# Editing a nanobody against a heptose phosphatase

The target, D,D-heptose 1,7-bisphosphate phosphatase from Candidatus Schekmanbacteria: MEAVFIDRDGVINENLNGDYVKEWKEFKFLPGVLHSLKLLKTNKVKVVVVSNQSGVAKGLMTEKQLSNVSRYFVKKVKDCGGNIEAIYYCVHNVGENCDCRKPKPGLLLKASKELGIDLNKTYIVGDYISDIEAGVTAGSKTILVRTGRGKETISKRDEWTVEPDYIVSDLSEAVEIIIKSKLKS

The starting nanobody: QVQLQESGGGLVQAGGSLRLSCAASGGDIDTLSMGWFRQAPGKEREFVAASNWVLDRTYYADSVRGRFTISRDNAKNTVYLEMNSLKPEDTAVYYCAAARGLTTRSTGASAYDFWGQGTQVTVSS

The two are predicted to dock like this:
């Protein structure tokens, strides 16, 4: 096990209903996340954040706002004993036909190339079906959490084209699976 | 659209120092991943240093670690490469590079979208 890809909104931090996190005061860690990220560092699992942030393309937030929020949460994770190895954002709108917006695997592929990560030895953790689709396409094992949009995602199971390898309550339970997997290998 | 302009290159004796500057326009450097690359005659372009603002990290090629320092001045929208203890093998055209997407950890040239014209550094023995 080399790394875990973690979606940001709904897995690390609380979703804002119909809005985007635009400043540090709006960024709220979900319960147990900071401790879970510490456990990943302690067990030498690299954490790579992958997130669609189309609010930038829609003009609803600036790149500088996204930068400031990101710097804030990286610092909080570090201060609490965790580590973020890298962050990959797709800032394009849905209609821009980019290679990076999930469910396309572009962010995972870019991370694999830049960090030297074997995607077959990774997990992706997300709250939406596009996270699972990206992971399946890239060759990562897939974990769907019930936080964020996870319950809504599960309620539409009849529309899924892929199945997650695991469905869990939150990032803490996902991390237990990931760490147990590394210990057995 | 982001434009990059390098300056500060020149001829220097071995053991000397230079500071390269990369002035950015059309985008703020604190929203960009910034890097320096170099290309010696007859060789492929190689990574020198990179700065990631969000992760608050700097990265260096092994060949320059301890001798070169990348830094930023956000007020001047400029990135620097301070080069000390220069060697003849540091002779190259030095390129500033930038990538949108804020948070890319980028030691590979293919990760960069915008490139300067380059500035020549020549280190005499």
């Amino acid at each position: 096990m080399e790394a875990v890809f973690i979606d940001r909104d709904g897995v690390i931090n609380e979703n804002l209903n119909g809005d985007y996190v635009k400043e540090w005061k709006e960024f709220k860690f979900l319960p147990g996340v900071l401790h879970s990220l510490k456990l990943l560092k302690t067990n030498k699992v690299k954490v790579v954040v992958v997130s669609n942030q189309s609010g930038v393309a829609k003009g609803l937030m600036t790149e500088k706002q996204l930068s400031n929020v990101s710097r804030y949460f990286v610092k909080k994770v570090k201060d609490c004993g965790g580590n973020i190895e890298a962050i990959y954002y797709c800032v394009h709108n849905v209609g821009e036909n980019c290679d990076c917006r999930k469910p396309k695997p572009g962010l995972l592929l870019k991370a694999s190339k830049e960090l030297g990560i074997d995607l077959n030895k990774t997990y992706i953790v997300g709250d939406y079906i596009s996270d699972i689709e990206a992971g399946v396409t890239a060759g990562s094992k897939t974990i769907l959490v019930r936080t964020g949009r996870g319950k809504e995602t599960i309620s539409k199971r009849d529309e899924w084209t892929v199945e997650p390898d695991y469905i869990v309550s939150d990032l803490s339970e996902a991390v237990e699976i990931i760490i147990k997997s590394k210990l057995k290998s | 659209q982001v434009q990059l302009q390098e300056s500060g290159g020149g001829l220097v004796q071995a053991g000397g120092s230079l500071r390269l500057s990369c002035a950015a326009s059309g985008g703020d450097i604190d929203t960009l991943s910034m890097g320096w690359f170099r290309q010696a005659p007859g060789k492929e372009r190689e990574f020198v240093a990179a700065s990631n603002w969000v992760l608050d990290r700097t990265y260096y090629a092994d060949s320059v670690r301890g001798r070169f320092t990348i830094s930023r001045d956000n007020a001047k929208n400029t990135v620097y490469l301070e080069m000390n203890s220069l060697k003849p093998e540091d002779t190259a055209v030095y390129y500033c590079a930038a990538a949108r997407g804020l948070t890319t950890r980028s030691t590979g040239a293919s990760a960069y979208d915008f490139w300067g014209q380059g500035t020549q550094v020549t280190v005499s023995s």

The site spans a target helix (E63 to K78), a loop and strand (I84 to Y89), and another helix (K110 to L115). Numbering runs sequentially along each chain, without an antibody scheme. All structures and binding changes here are computed, not measured.

Each variant is built on the best design so far and compared with it.

## 1. What does V54->T + R57->I + R105->M do?

Prediction: This variant is expected to hurt binding and is dropped. In CDR2, V54 rests against target S67 and S70, while R57 hydrogen-bonds to N83 and the backbone of I84 and E85. R105 in CDR3 only grazes the target. The variant cannot be placed reliably, and no single edit can be blamed.

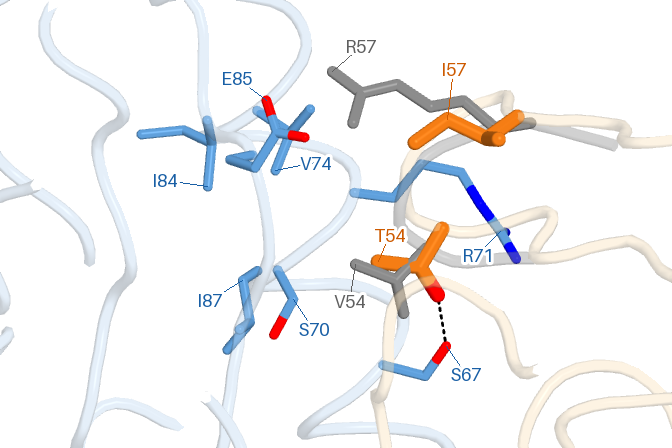
V54->T and R57->I near target S67, S70, I84 and E85, with old side chains gray, new ones orange and target residues blue. Here and below, any dashes link polar atoms that lie close in one sampled model; the text counts only contacts that most of the models share.

## 2. How does L32->Y fare?

Prediction: It is predicted to strengthen binding and is kept. Neither side chain at this CDR1 position touches the target consistently, so contacts do not explain the gain. The ring may help support the binding loops.

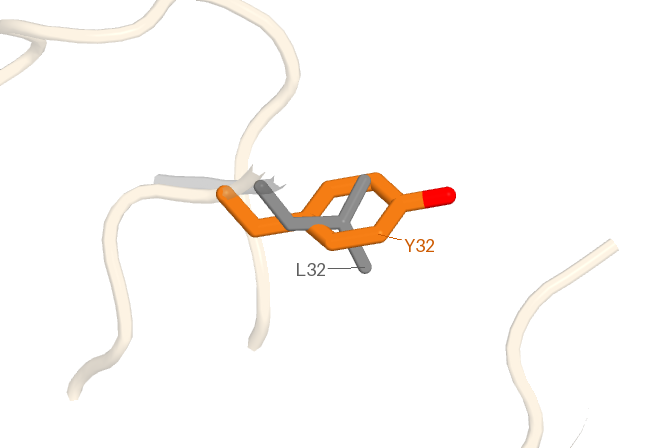
L32->Y, with no target residue close enough to draw.

## 3. What happens with T103->K?

Prediction: Binding is predicted to weaken sharply, so T103 stays. This CDR3 threonine lies against target I87 and hydrogen-bonds to its backbone. With lysine, no reliable binding pose emerges. A long, positive side chain may fit poorly between the strand and target K110.

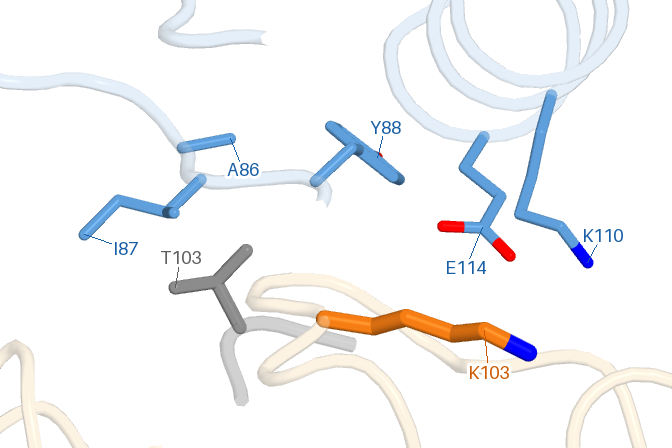
T103->K near target A86, I87, Y88, K110 and E114.

## 4. What follows from I29->V + D56->E + T104->S?

Prediction: Together they are expected to hurt, and are discarded. Position 29 stays off the interface. The longer E56 gains a salt bridge to target R71, S104 meets A86, and binder S106 hydrogen-bonds to E114. However, T103 loses its hold on target I87, and R105 its salt bridge to E85, which may outweigh those gains.

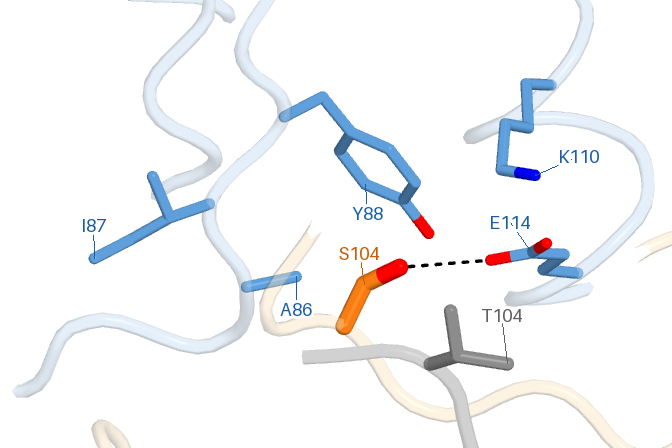
T104->S near target A86, I87 and Y88.

## 5. What does R57->W change?

Prediction: Expected binding is about the same, so the edit is not kept. Tryptophan gives up arginine's hydrogen bonds to target N83, I84 and E85. The nanobody shifts, trading some packing for backbone hydrogen bonds from L55 to target K78 and from L102 to target I87. Arginine therefore seems replaceable.

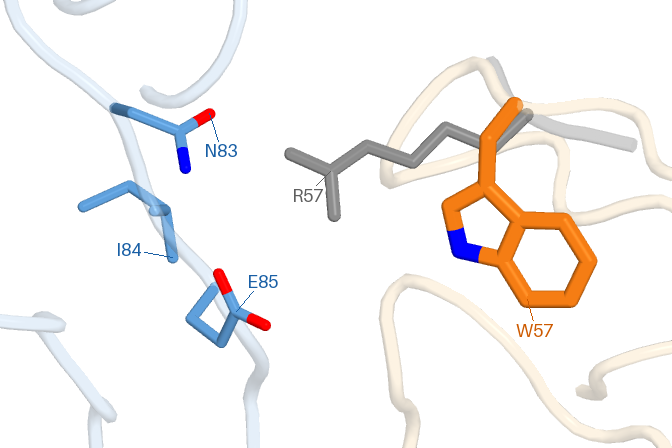
R57->W near target N83, I84 and E85.

## 6. How about W53->Y + R57->T + G101->S?

Prediction: This combination is predicted to strengthen binding, and all three edits carry forward. Y53 preserves tryptophan's packing and backbone hydrogen bond with target R71 and adds a hydrogen bond to N68. T57 abandons arginine's bonds and brushes target K78, which gains a hydrogen bond with the L55 backbone. S101 lightly touches target Y88 and its neighbours, where glycine had no lasting contact. The edits' separate contributions are unknown.

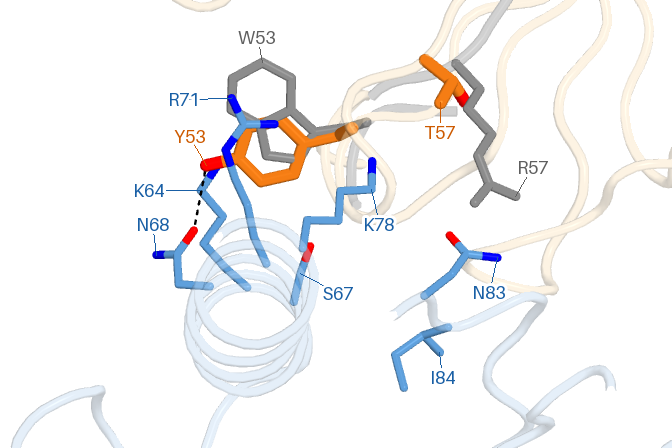
W53->Y and R57->T near target N68, R71, K78 and N83.

## 7. What is the effect of D30->L?

Prediction: Binding is predicted to hold level, and D30 stays. This CDR1 aspartate forms a salt bridge with target K64 and a backbone hydrogen bond to S67, whereas leucine only skims both. The bridge seems dispensable, perhaps because water competes for exposed charges.

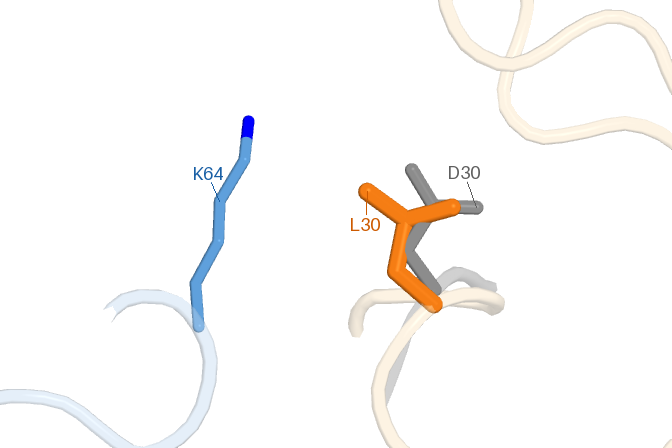
D30->L near target K64.

## 8. Where does S101->N lead?

Prediction: It is expected neither to help nor to hurt, and is set aside. The larger asparagine sits more firmly against target Y88 and K110. Binder L102 and T103 lose contact with Y89 and A86 respectively, possibly cancelling the benefit.

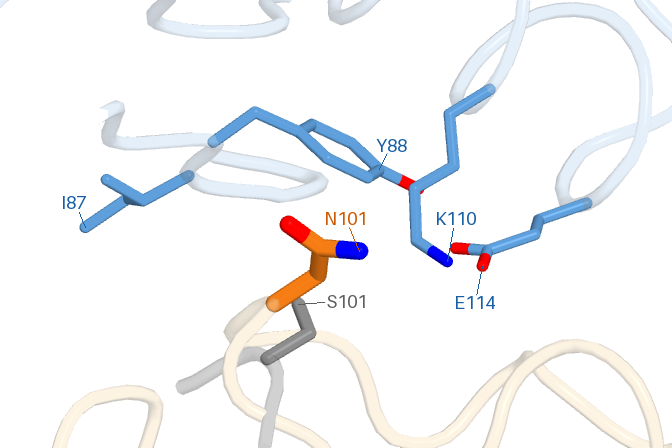
S101->N near target I87, Y88, K110 and E114.

## 9. What comes of D30->Y + Y53->R?

Prediction: The pair is predicted to weaken binding and is dropped. Y30 trades the K64 salt bridge for wider packing and a hydrogen bond to target N68. R53 loses tyrosine's bond to N68 and puts positive charge beside target R71. Since D30->L loses the bridge harmlessly, repulsion is a plausible cause, though neither edit is tested alone.

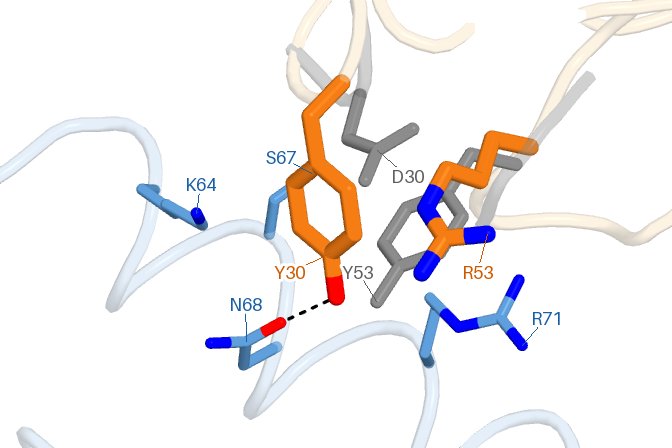
D30->Y and Y53->R near target K64, S67, N68 and R71.

## 10. How does T31->S + Y53->D + T103->N compare?

Prediction: Little change in binding is expected, and none of these edits is kept. S31 swaps packing against target E63 and K64 for a hydrogen bond to S67. D53 replaces the ring's contacts with a salt bridge to R71. N103 gives up I87 but touches L115 and hydrogen-bonds to Y88 and E114. In this combination, a compact, neutral side chain at 103 is tolerated.

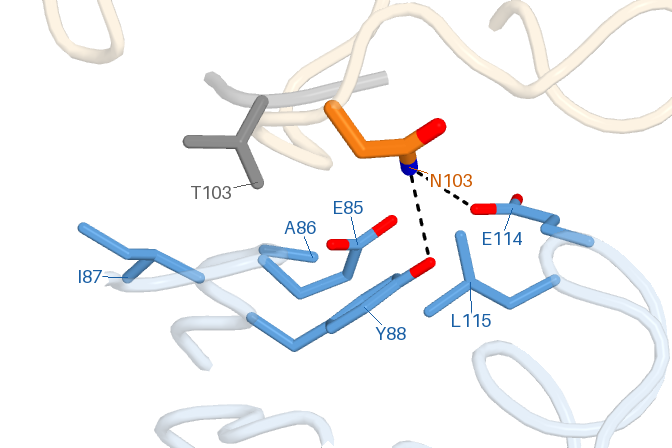
T103->N near target A86, Y88, E114 and L115.

## 11. What does L55->Y do?

Prediction: The edit is expected to hurt, so leucine remains. L55 in CDR2 nestles against target V74, its backbone bonded to K78. Tyrosine keeps V74 and adds packing and a hydrogen bond at I84, but the K78 bond disappears, as does binder L102's contact with target Y89. The bulkier ring may nudge the loops out of their preferred fit.

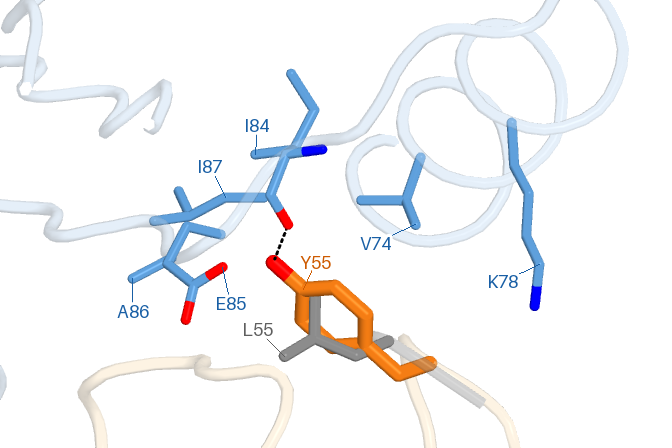
L55->Y near target V74, K78 and I84.

## 12. What happens with S106->N?

Prediction: Stronger binding is predicted, and N106 is kept. Serine at this CDR3 position makes no consistent contact in the best design so far. Asparagine lies against target E114 and hydrogen-bonds to it, probably because its longer amide can reach the carboxylate.

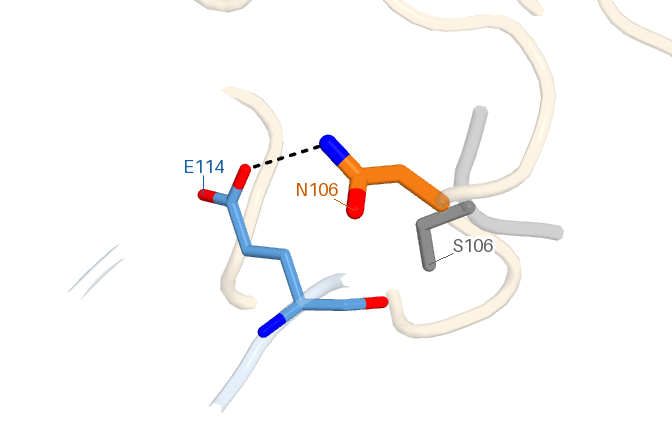
S106->N near target E114.

## 13. How does L102->Q fare?

Prediction: Binding is expected to stay much the same, and L102 is retained. Glutamine preserves the packing and backbone-to-backbone hydrogen bond with target I87. It loses Y89, and binder S101 loses a hydrogen bond to K110. The backbone pairing may matter more here than a hydrophobic side chain.

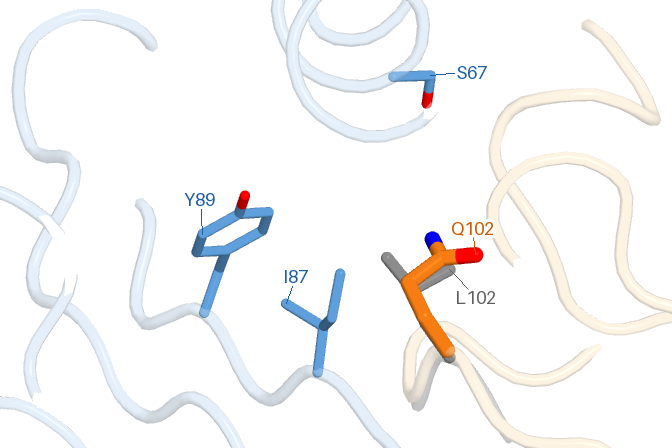
L102->Q near target S67, I87 and Y89.

## 14. What follows from T31->V + Y53->W?

Prediction: These edits are expected to help, and both are kept. V31 touches target E63 as threonine does. The restored W53 keeps the R71 contacts and spreads across S67 and N68, although S101 loses its bond to target K110. The broader ring may explain the gain, but valine could also contribute.

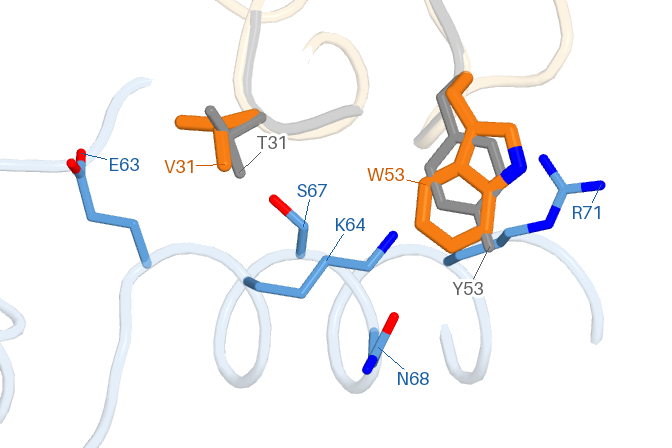
T31->V and Y53->W near target E63, S67, N68 and R71.

## 15. What does R100->K change?

Prediction: It is predicted to weaken binding greatly, so R100 stays. This CDR3 arginine forms a salt bridge with target E63, while lysine makes no lasting contact despite its matching charge. L102 and N106 also lose packing against target Y89 and E114. Arginine's reach and broad, flat tip probably anchor the loop.

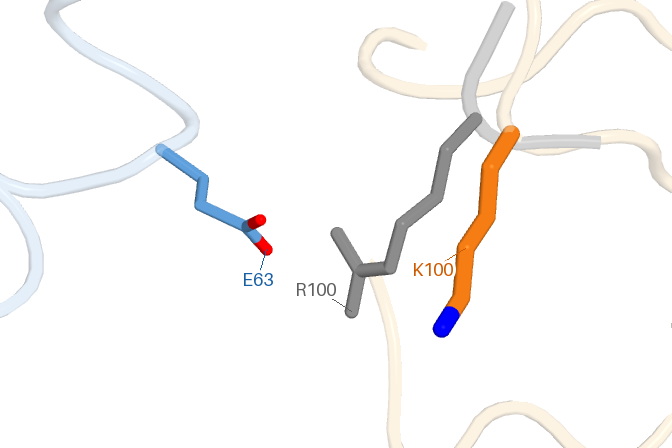
R100->K near target E63.

## What does this target want from a binder?

The best design overall is variant 14, carrying T31->V + L32->Y + R57->T + G101->S + S106->N. Its modelled interface is confident, and its predicted binding is far stronger than the start's.

Its sequence: QVQLQESGGGLVQAGGSLRLSCAASGGDIDVYSMGWFRQAPGKEREFVAASNWVLDTTYYADSVRGRFTISRDNAKNTVYLEMNSLKPEDTAVYYCAAARSLTTRNTGASAYDFWGQGTQVTVSS

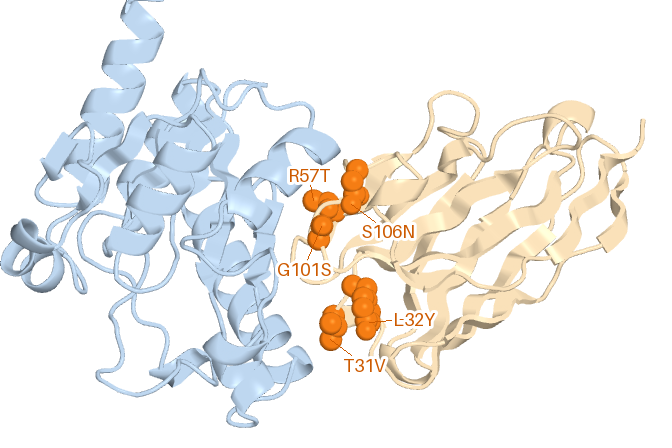
The final complex, with target pale blue, binder pale orange and side chains that differ from the start as orange spheres.

Along the target's E63 helix, the predictions favor arginine at binder position 100 facing E63, a broad aromatic at 53 against R71, valine at 54 over S67 and S70, and leucine at 55 against V74, I84 and I87. D28 and D30 pair with target K64, though D30 is replaceable.

Across the strand and adjoining helix, they favor backbone pairing between binder 102 and target I87, compact neutral residues at 101 and 103, and asparagine at 106 reaching E114. Tyrosine at 32 is favored without a consistent target contact.

The predictions argue against lysine at 100 or 103, tyrosine at 55 and, less certainly, positive charge at 53. New contacts are not enough when they come at the cost of existing ones.